# Substitutions in an antibody Fv against a Leptospira PF01883 domain protein

The target is a PF01883 domain protein from Leptospira interrogans, and the binder is an antibody Fv. Every structure and outcome here is a computed prediction, with nothing measured at the bench.

Target sequence: MATIETIKIQRELTKIKHPELKKDIVSLGMIGSLDIQEGETNILLKTPNQDRRIQIGLEAQIRQVLTKLEGIGKVKIKFEVDPKLVLDDSNKIPGVKM

Starting design: VH: QVQLQQPGTDLVKPGASVKLSCKASGYNFAYYWMHWVKQRPGQGLEWIGNILPADGKINQNEKFKNKATLTVDKSSSTAYMHLSSLTSEDSAVYYCAIDQNPERYWGQGTTLTVSS VL: DIVMTQSQKFMSTSVGDRVSVTCKASQNVLFFLAWYQQKPGQSPKALIYSISRRHSGVPDRFTGSGSGTDFTLTISDVQSEDLTEYFCEQIYSYPLTFGGGTKLEIK

Modelled complex:
Amino acid sequence: MATIETIKIQRELTKIKHPELKKDIVSLGMIGSLDIQEGETNILLKTPNQDRRIQIGLEAQIRQVLTKLEGIGKVKIKFEVDPKLVLDDSNKIPGVKM
Amino acid sequence: QVQLQQPGTDLVKPGASVKLSCKASGYNFAYYWMHWVKQRPGQGLEWIGNILPADGKINQNEKFKNKATLTVDKSSSTAYMHLSSLTSEDSAVYYCAIDQNPERYWGQGTTLTVSS
Amino acid sequence: DIVMTQSQKFMSTSVGDRVSVTCKASQNVLFFLAWYQQKPGQSPKALIYSISRRHSGVPDRFTGSGSGTDFTLTISDVQSEDLTEYFCEQIYSYPLTFGGGTKLEIK
Repeated sequence: MATIETIKIQRELTKIKHPELKKDIVSLGMIGSLDIQEGETNILLKTPNQDRRIQIGLEAQIRQVLTKLEGIGKVKIKFEVDPKLVLDDSNKIPGVKM
Repeated sequence: QVQLQQPGTDLVKPGASVKLSCKASGYNFAYYWMHWVKQRPGQGLEWIGNILPADGKINQNEKFKNKATLTVDKSSSTAYMHLSSLTSEDSAVYYCAIDQNPERYWGQGTTLTVSS
Repeated sequence: DIVMTQSQKFMSTSVGDRVSVTCKASQNVLFFLAWYQQKPGQSPKALIYSISRRHSGVPDRFTGSGSGTDFTLTISDVQSEDLTEYFCEQIYSYPLTFGGGTKLEIK
């Protein structure tokens, strides 16, 4: 559910590229939830598997871009394995049938 | 809780091969990378490689390309490392490990001795 | 390959002291730096990840610092159980590599 503050956070998250892919984490479908409360922003990220290097890298980048936002508060980041998530290095073409 | 069970010792002759095992429990084996690490007495740790059981993807240290082969058996939640053409330089403790971010969990290690 | 160098193999210290273990990377590894403790006959134990973040259950006397290529694990108020081996690991790129280790010994 998008709000004005949620939209600002999502816009900043689009600047973060997956460490091994060229697409940003929003376009890759990796944002599971954003929960904004007074003094606290909770972010759930989804990954297809548990890769420590990827998760540590994403956490660091998310903190770097979000701590600059006024009113962001404390940033909490969690990761959840979602085996159904498919990460694709290429530009996706929408499922347009001819 | 995460448990990685490894045999404690294995004694083999030079020139032979050995298949080291790591039986996992307490987590979803398929979706966590399994790492293998070598530690020779009085020396540091060397990362051999890792494998993702779900699809068999492997990242491997080039130094071990012709020495170690990583496999898994998902039905038994067991990872394997096959070491070939053994020499005394292969005598070491071999660990399996997984990451459950931010933690790394290690097996207790298998002490491999290659001796005539 | 990224070489992780711990220039001191052995360091002498006393209970209650402050000691710093250093680790140098051959290239920038960003935040991808971890520290481990290993007691004789045991598997490694994770202490620090992302340069300075302590794992759960790790005492506050262990602190990590540094950036880029130069990293430090500092142990304040050294306890007798801390007199063991410490090594760093980079997870920035494959192959993952470890420092050679630093053993803390009683003075």

Numbering runs sequentially along each chain, without an antibody numbering scheme.

In the starting model, heavy-chain Y31, Y32, W33 and L52 cover the target loop from N49 to D51. Target R52, in the adjoining helix, forms salt bridges with heavy-chain D99 and light-chain E89, with heavy-chain R104 nearby. Light-chain F31 and F32 lie along that helix, and light-chain R53 pairs with target E59. Each mutant is compared with the baseline, the best design so far.

## 1. Heavy-chain L52->R and light-chain F32->L

When heavy-chain L52->R and light-chain F32->L are introduced, the predicted complex is much weaker. In the baseline, L52 rests against target N49, and F32 covers target R53, I56 and G57. The mutant cannot be placed reliably. Losing a broad ring against the helix may matter, but the added charge could also be responsible.

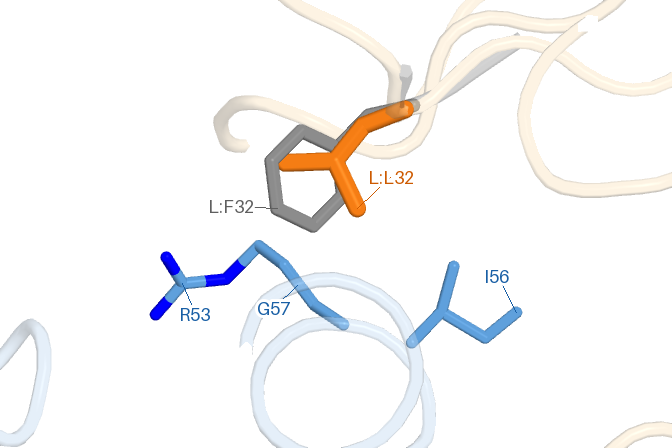
Light-chain F32->L beside target R53, I56 and G57, with the old side chain gray, the new one orange and target residues blue. Each close-up shows one of several predicted models, with close polar atoms joined by dashes; some don't hold up in repeat predictions, and the text doesn't count them.

## 2. Light-chain Y94->H

Light-chain Y94->H, placed in the baseline, seems inconsequential for predicted binding. Both rings only graze target R53, so there is probably little to lose.

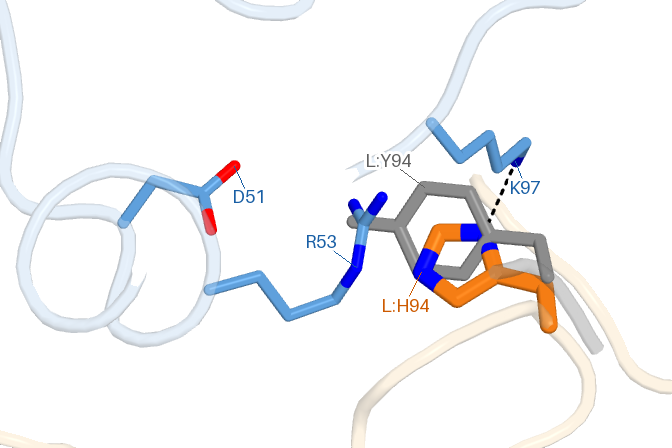
Light-chain Y94->H with target D51, R53 and K97.

## 3. Light-chain R53->L and I91->D

With light-chain R53->L and I91->D, predicted affinity holds steady. Leucine gives up the salt bridge to target E59 but removes a positive charge near target R63. D91 trades isoleucine's packing for a salt bridge to target R52 and a backbone hydrogen bond to target R53. Meanwhile, light-chain E89 and Y36 let go of R52, so gains and losses may cancel. The baseline stays.

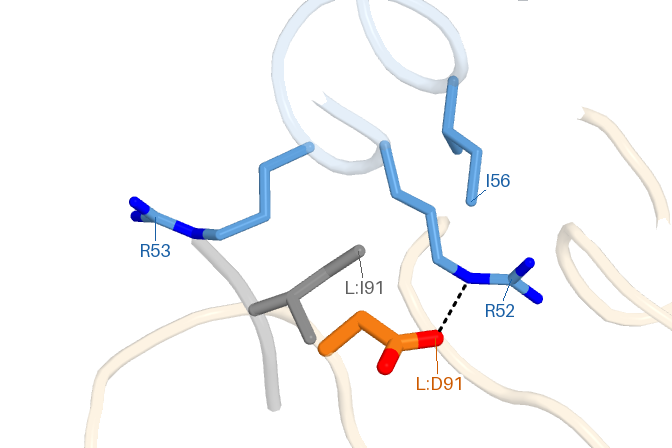
Light-chain I91->D with target R52, R53 and I56.

## 4. Heavy-chain Y31->N and light-chain F32->M

In this model, heavy-chain Y31->N with light-chain F32->M appears to leave the Fv worse at binding. Y31 normally lies against target N49, V81 and P83, its backbone bonded to that of Q50, while F32 covers the helix. The mutant has no dependable placement. Smaller or more flexible side chains may cover these surfaces poorly, though neither substitution is isolated.

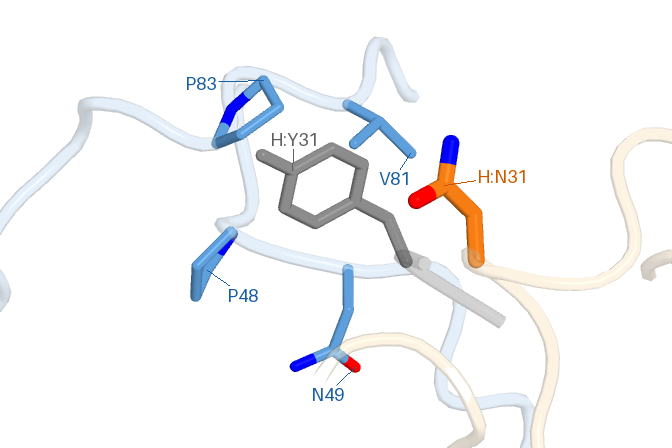
Heavy-chain Y31->N with target P48, N49, V81 and P83.

## 5. Heavy-chain N101->G and light-chain S50->Y

For heavy-chain N101->G with light-chain S50->Y, the model expects binding to fall sharply. N101 hydrogen-bonds to target Q55 in the baseline, and S50 just reaches target I56. No convincing arrangement emerges for the mutant. Glycine may loosen the loop, or tyrosine may crowd the helix.

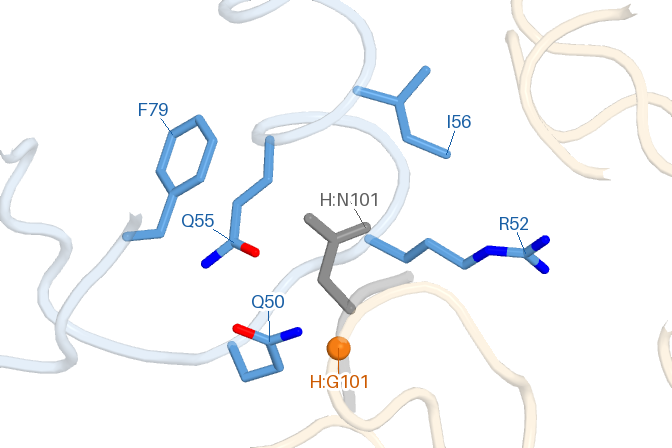
Heavy-chain N101->G, overlaid on the earlier design's pose, with target Q50, R52, Q55, I56 and F79.

## 6. Heavy-chain Y31->K and light-chain Y94->E

Heavy-chain Y31->K and light-chain Y94->E may render the Fv far less potent at binding than the baseline, by the model's estimate. Its position on the target becomes uncertain. Lysine seems a poor replacement for a ring beside nonpolar target V81 and P83. Y94 has little contact to lose, but a new charge there could also contribute.

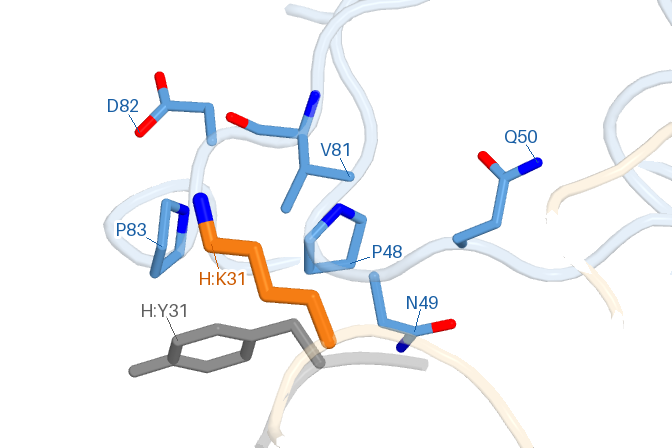
Heavy-chain Y31->K, overlaid on the earlier design's pose, with target P48, N49, Q50, V81, D82 and P83.

## 7. Heavy-chain L52->K and light-chain Y92->L

When heavy-chain L52->K and light-chain Y92->L are introduced, the predicted complex is about as tight as before. K52 hydrogen-bonds to target N49 in place of leucine's packing, while position 92 loses its backbone hydrogen bond to target R53. Heavy-chain Y31 loses its hold on N49 and Q50, but heavy-chain Y32, W33 and N101 find new bonds, perhaps in compensation. Positive charge at heavy-chain 52 is tolerated here, which casts some suspicion on F32->L in mutant 1. The baseline stays.

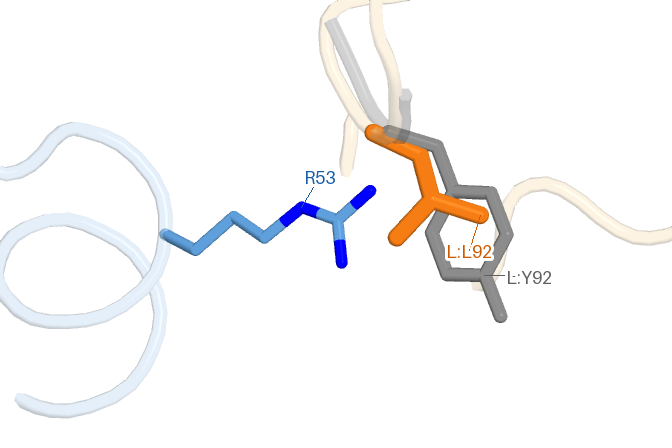
Light-chain Y92->L beside target R53, with the old binder overlaid on the new pose.

## 8. Light-chain E89->D and Y94->W

Light-chain E89->D with Y94->W seems to make no real difference to predicted binding. The shorter acid loses the salt bridge to target R52, and light-chain Y36 loses its hydrogen bond there too. W94 lies more fully against target R53. Either that compensates, or the lost bonds are dispensable. Neither substitution is kept.

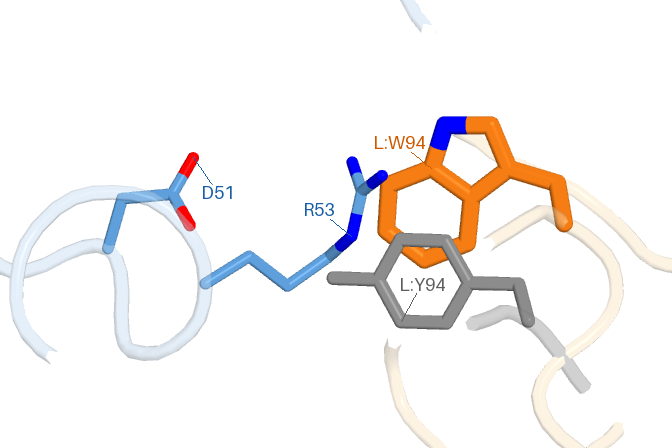
Light-chain Y94->W with target D51 and R53.

## 9. Heavy-chain P102->A

Through heavy-chain P102->A, predicted affinity rises greatly. Proline only brushes target R52, whereas the alanine backbone hydrogen-bonds to R52 and Q55. Neighboring heavy-chain N101 gives up packing against Q55 and bonds to the backbone of target F79. Removing the proline ring frees a backbone NH and relaxes the loop's geometry, which probably lets it fit the helix. This mutant becomes the baseline.

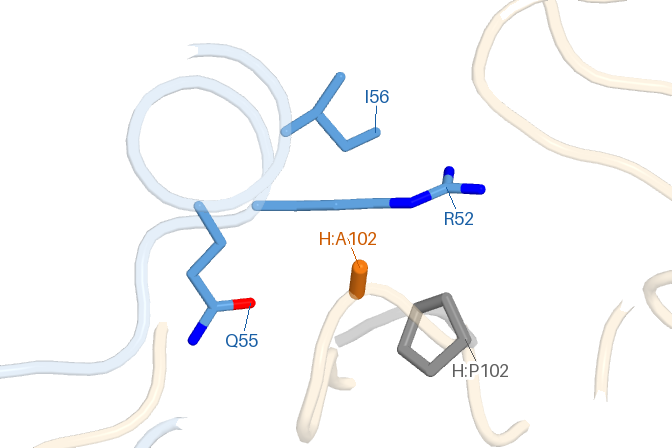
Heavy-chain P102->A with target R52, Q55 and I56.

## 10. Heavy-chain L52->F and light-chain F31->L

In this model, heavy-chain L52->F with light-chain F31->L appears to leave the Fv a poorer binder. F52 still meets target N49, but L31 reaches only I56, where phenylalanine also covers G57 and A60. Heavy-chain W33 loses its contacts with N49 and D51, and heavy-chain A102 its bond to Q55. Reduced helix coverage or a disturbed W33 could each explain the decline.

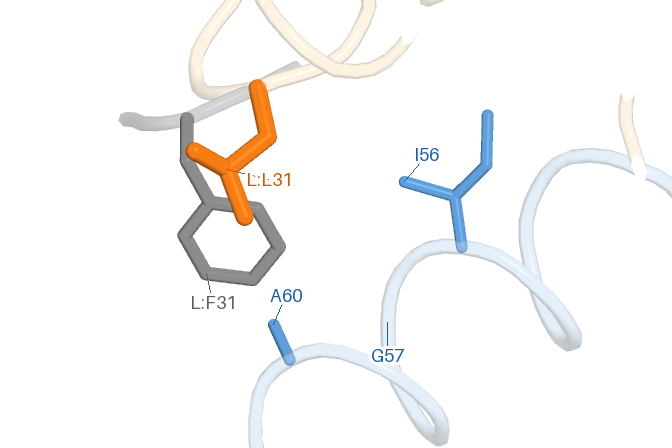
Light-chain F31->L with target I56, G57 and A60.

## 11. Heavy-chain A102->G

For heavy-chain A102->G, the model expects binding to fall. Glycine keeps the backbone hydrogen bond to target R52 but loses the one to Q55. Alanine may be a useful middle ground, offering the NH that proline lacks without glycine's flexibility. A102 stays.

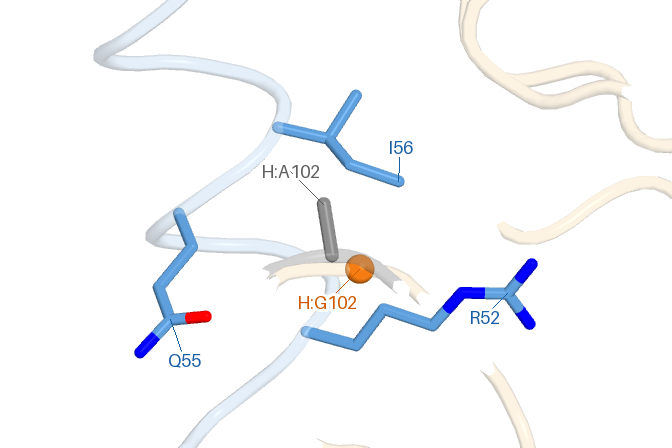
Heavy-chain A102->G with target R52, Q55 and I56.

## 12. Heavy-chain R104->Y and light-chain F32->W

Heavy-chain R104->Y and light-chain F32->W are predicted to make the Fv more potent at binding. Y104 replaces a like charge near target R52 with packing and a hydrogen bond. W32 keeps contact with target I56 and G57 and bonds to the backbone of target R53, as an indole NH can and phenylalanine's ring cannot. Heavy-chain N101 and A102 lose their bonds to F79 and R52, respectively. Relieved repulsion and the new bonds plausibly outweigh this, though the credit cannot be divided. Both substitutions join the baseline.

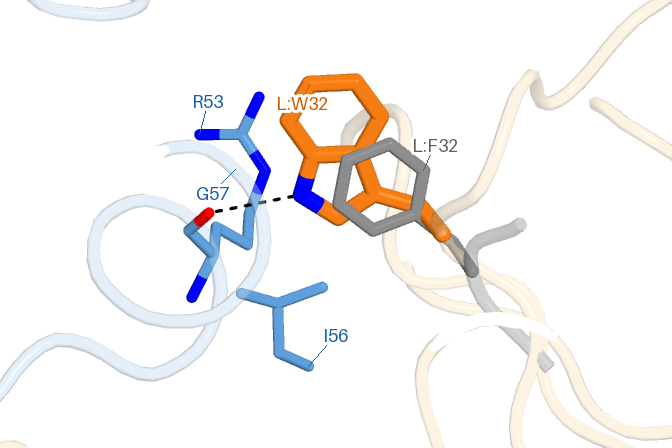
Light-chain F32->W with target R53, I56 and G57.

## 13. Heavy-chain Y32->S and Q100->L

When heavy-chain Y32->S and Q100->L are introduced, the predicted complex is tighter. S32 keeps contact with target Q50 but leaves V81. L100 settles against Q50, where glutamine has no lasting target contact. Heavy-chain W33 and N101 gain hydrogen bonds to Q50, while light-chain W32 slips off I56. The smaller serine may make room for both loops to close around Q50. The pair is carried forward together.

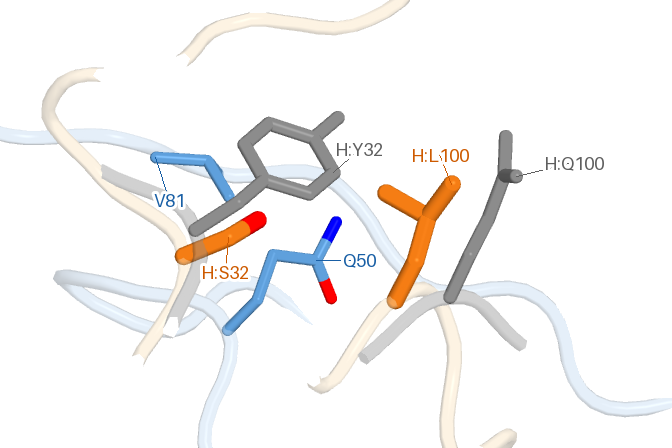
Heavy-chain Y32->S and Q100->L with target Q50 and V81.

## 14. Light-chain Y94->W

Light-chain Y94->W on its own seems inconsequential for predicted binding. Tyrosine already rests against target R53 in this baseline, and the larger ring finds no new partner. Y94 stays.

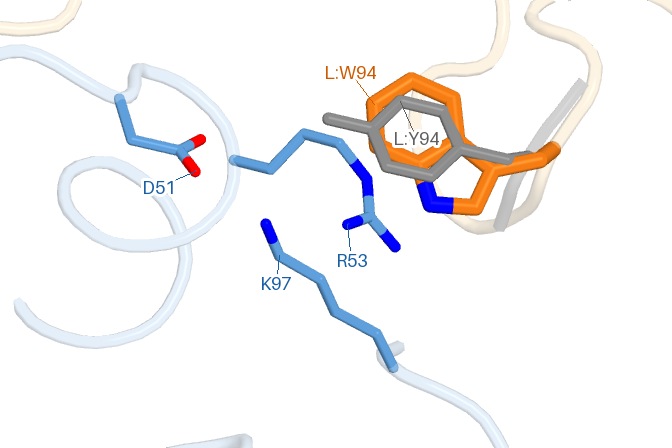
Light-chain Y94->W with target D51, R53 and K97.

## 15. Heavy-chain Y31->F and light-chain Y94->V

With heavy-chain Y31->F and light-chain Y94->V, predicted affinity falls steeply. The baseline rings contact target N49, V81 and P83 at one site and target R53 at the other, but the mutant cannot be docked with confidence. Phenylalanine lacks only the hydroxyl, which has no identified hydrogen bond, so the contacts do not explain the size of the drop. Losing the ring at position 94 may contribute.

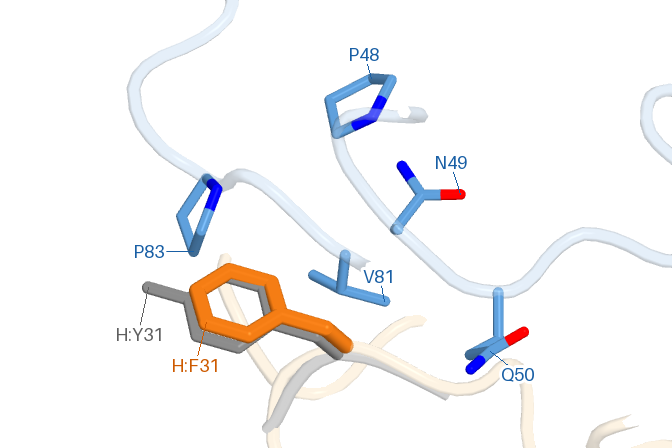
Heavy-chain Y31->F, overlaid on the earlier design's pose, with target P48, N49, Q50, V81 and P83.

## 16. Heavy-chain D99->N and light-chain F31->L

In this model, heavy-chain D99->N with light-chain F31->L appears to leave the Fv much worse at binding. In the baseline, D99 engages target R52 through a salt bridge and a bond to its backbone, despite lying near acidic D51. F31 touches target A60. The mutant has no trustworthy placement. Neutralizing D99 is a likely cause, but F31->L also appears in the weakened mutant 10 and may share the blame.

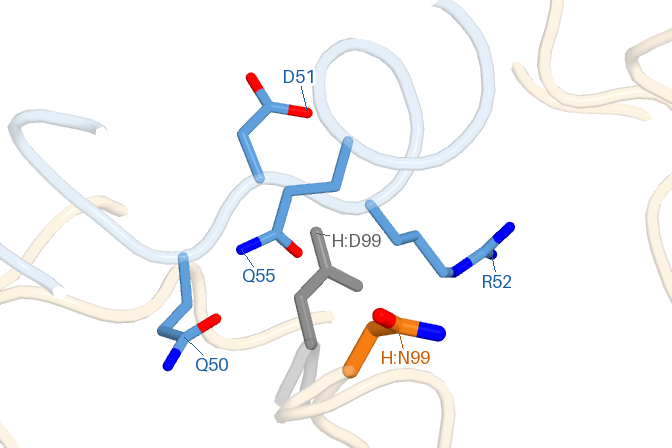
Heavy-chain D99->N, overlaid on the earlier design's pose, with target Q50, D51, R52 and Q55.

## The final design and what the target wants

The best design is mutant 13, carrying heavy-chain Y32->S, Q100->L, P102->A and R104->Y with light-chain F32->W. Its interface is confidently modelled, and it is predicted to bind far better than the start.

Final design: VH: QVQLQQPGTDLVKPGASVKLSCKASGYNFAYSWMHWVKQRPGQGLEWIGNILPADGKINQNEKFKNKATLTVDKSSSTAYMHLSSLTSEDSAVYYCAIDLNAEYYWGQGTTLTVSS VL: DIVMTQSQKFMSTSVGDRVSVTCKASQNVLFWLAWYQQKPGQSPKALIYSISRRHSGVPDRFTGSGSGTDFTLTISDVQSEDLTEYFCEQIYSYPLTFGGGTKLEIK

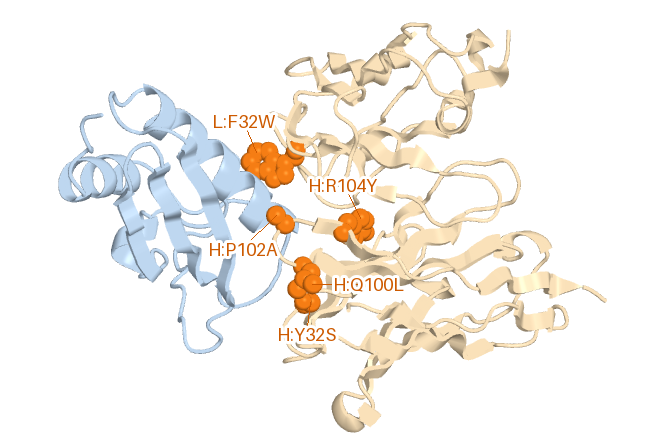
The whole final complex, with the target pale blue, the binder pale orange and side chains that differ from the start as orange spheres.

The predictions favor a binder centered on target Q50 and R52. Around R52, they favor an acid at heavy-chain 99 and a neutral aromatic at heavy-chain 104; the salt bridge from light-chain E89 appears more negotiable. Around Q50, they favor a small heavy-chain 32 paired with leucine at 100, supported by hydrogen bonds from W33 and N101. The clearest single preference is alanine over proline or glycine at heavy-chain 102, where the backbone meets target Q55.

Aromatic side chains are favored around this center: heavy-chain Y31 against target N49, V81 and P83, and light-chain F31 and W32 along the helix from R53 to A60. Light-chain 94 accepts tyrosine, histidine or tryptophan in the backgrounds tried.

The predictions argue against replacing heavy-chain Y31, neutralizing heavy-chain D99, shrinking the light-chain rings at 31 and 32, or combining heavy-chain G101 with light-chain Y50. These cautions all come from paired substitutions, so the cost of each alone remains uncertain.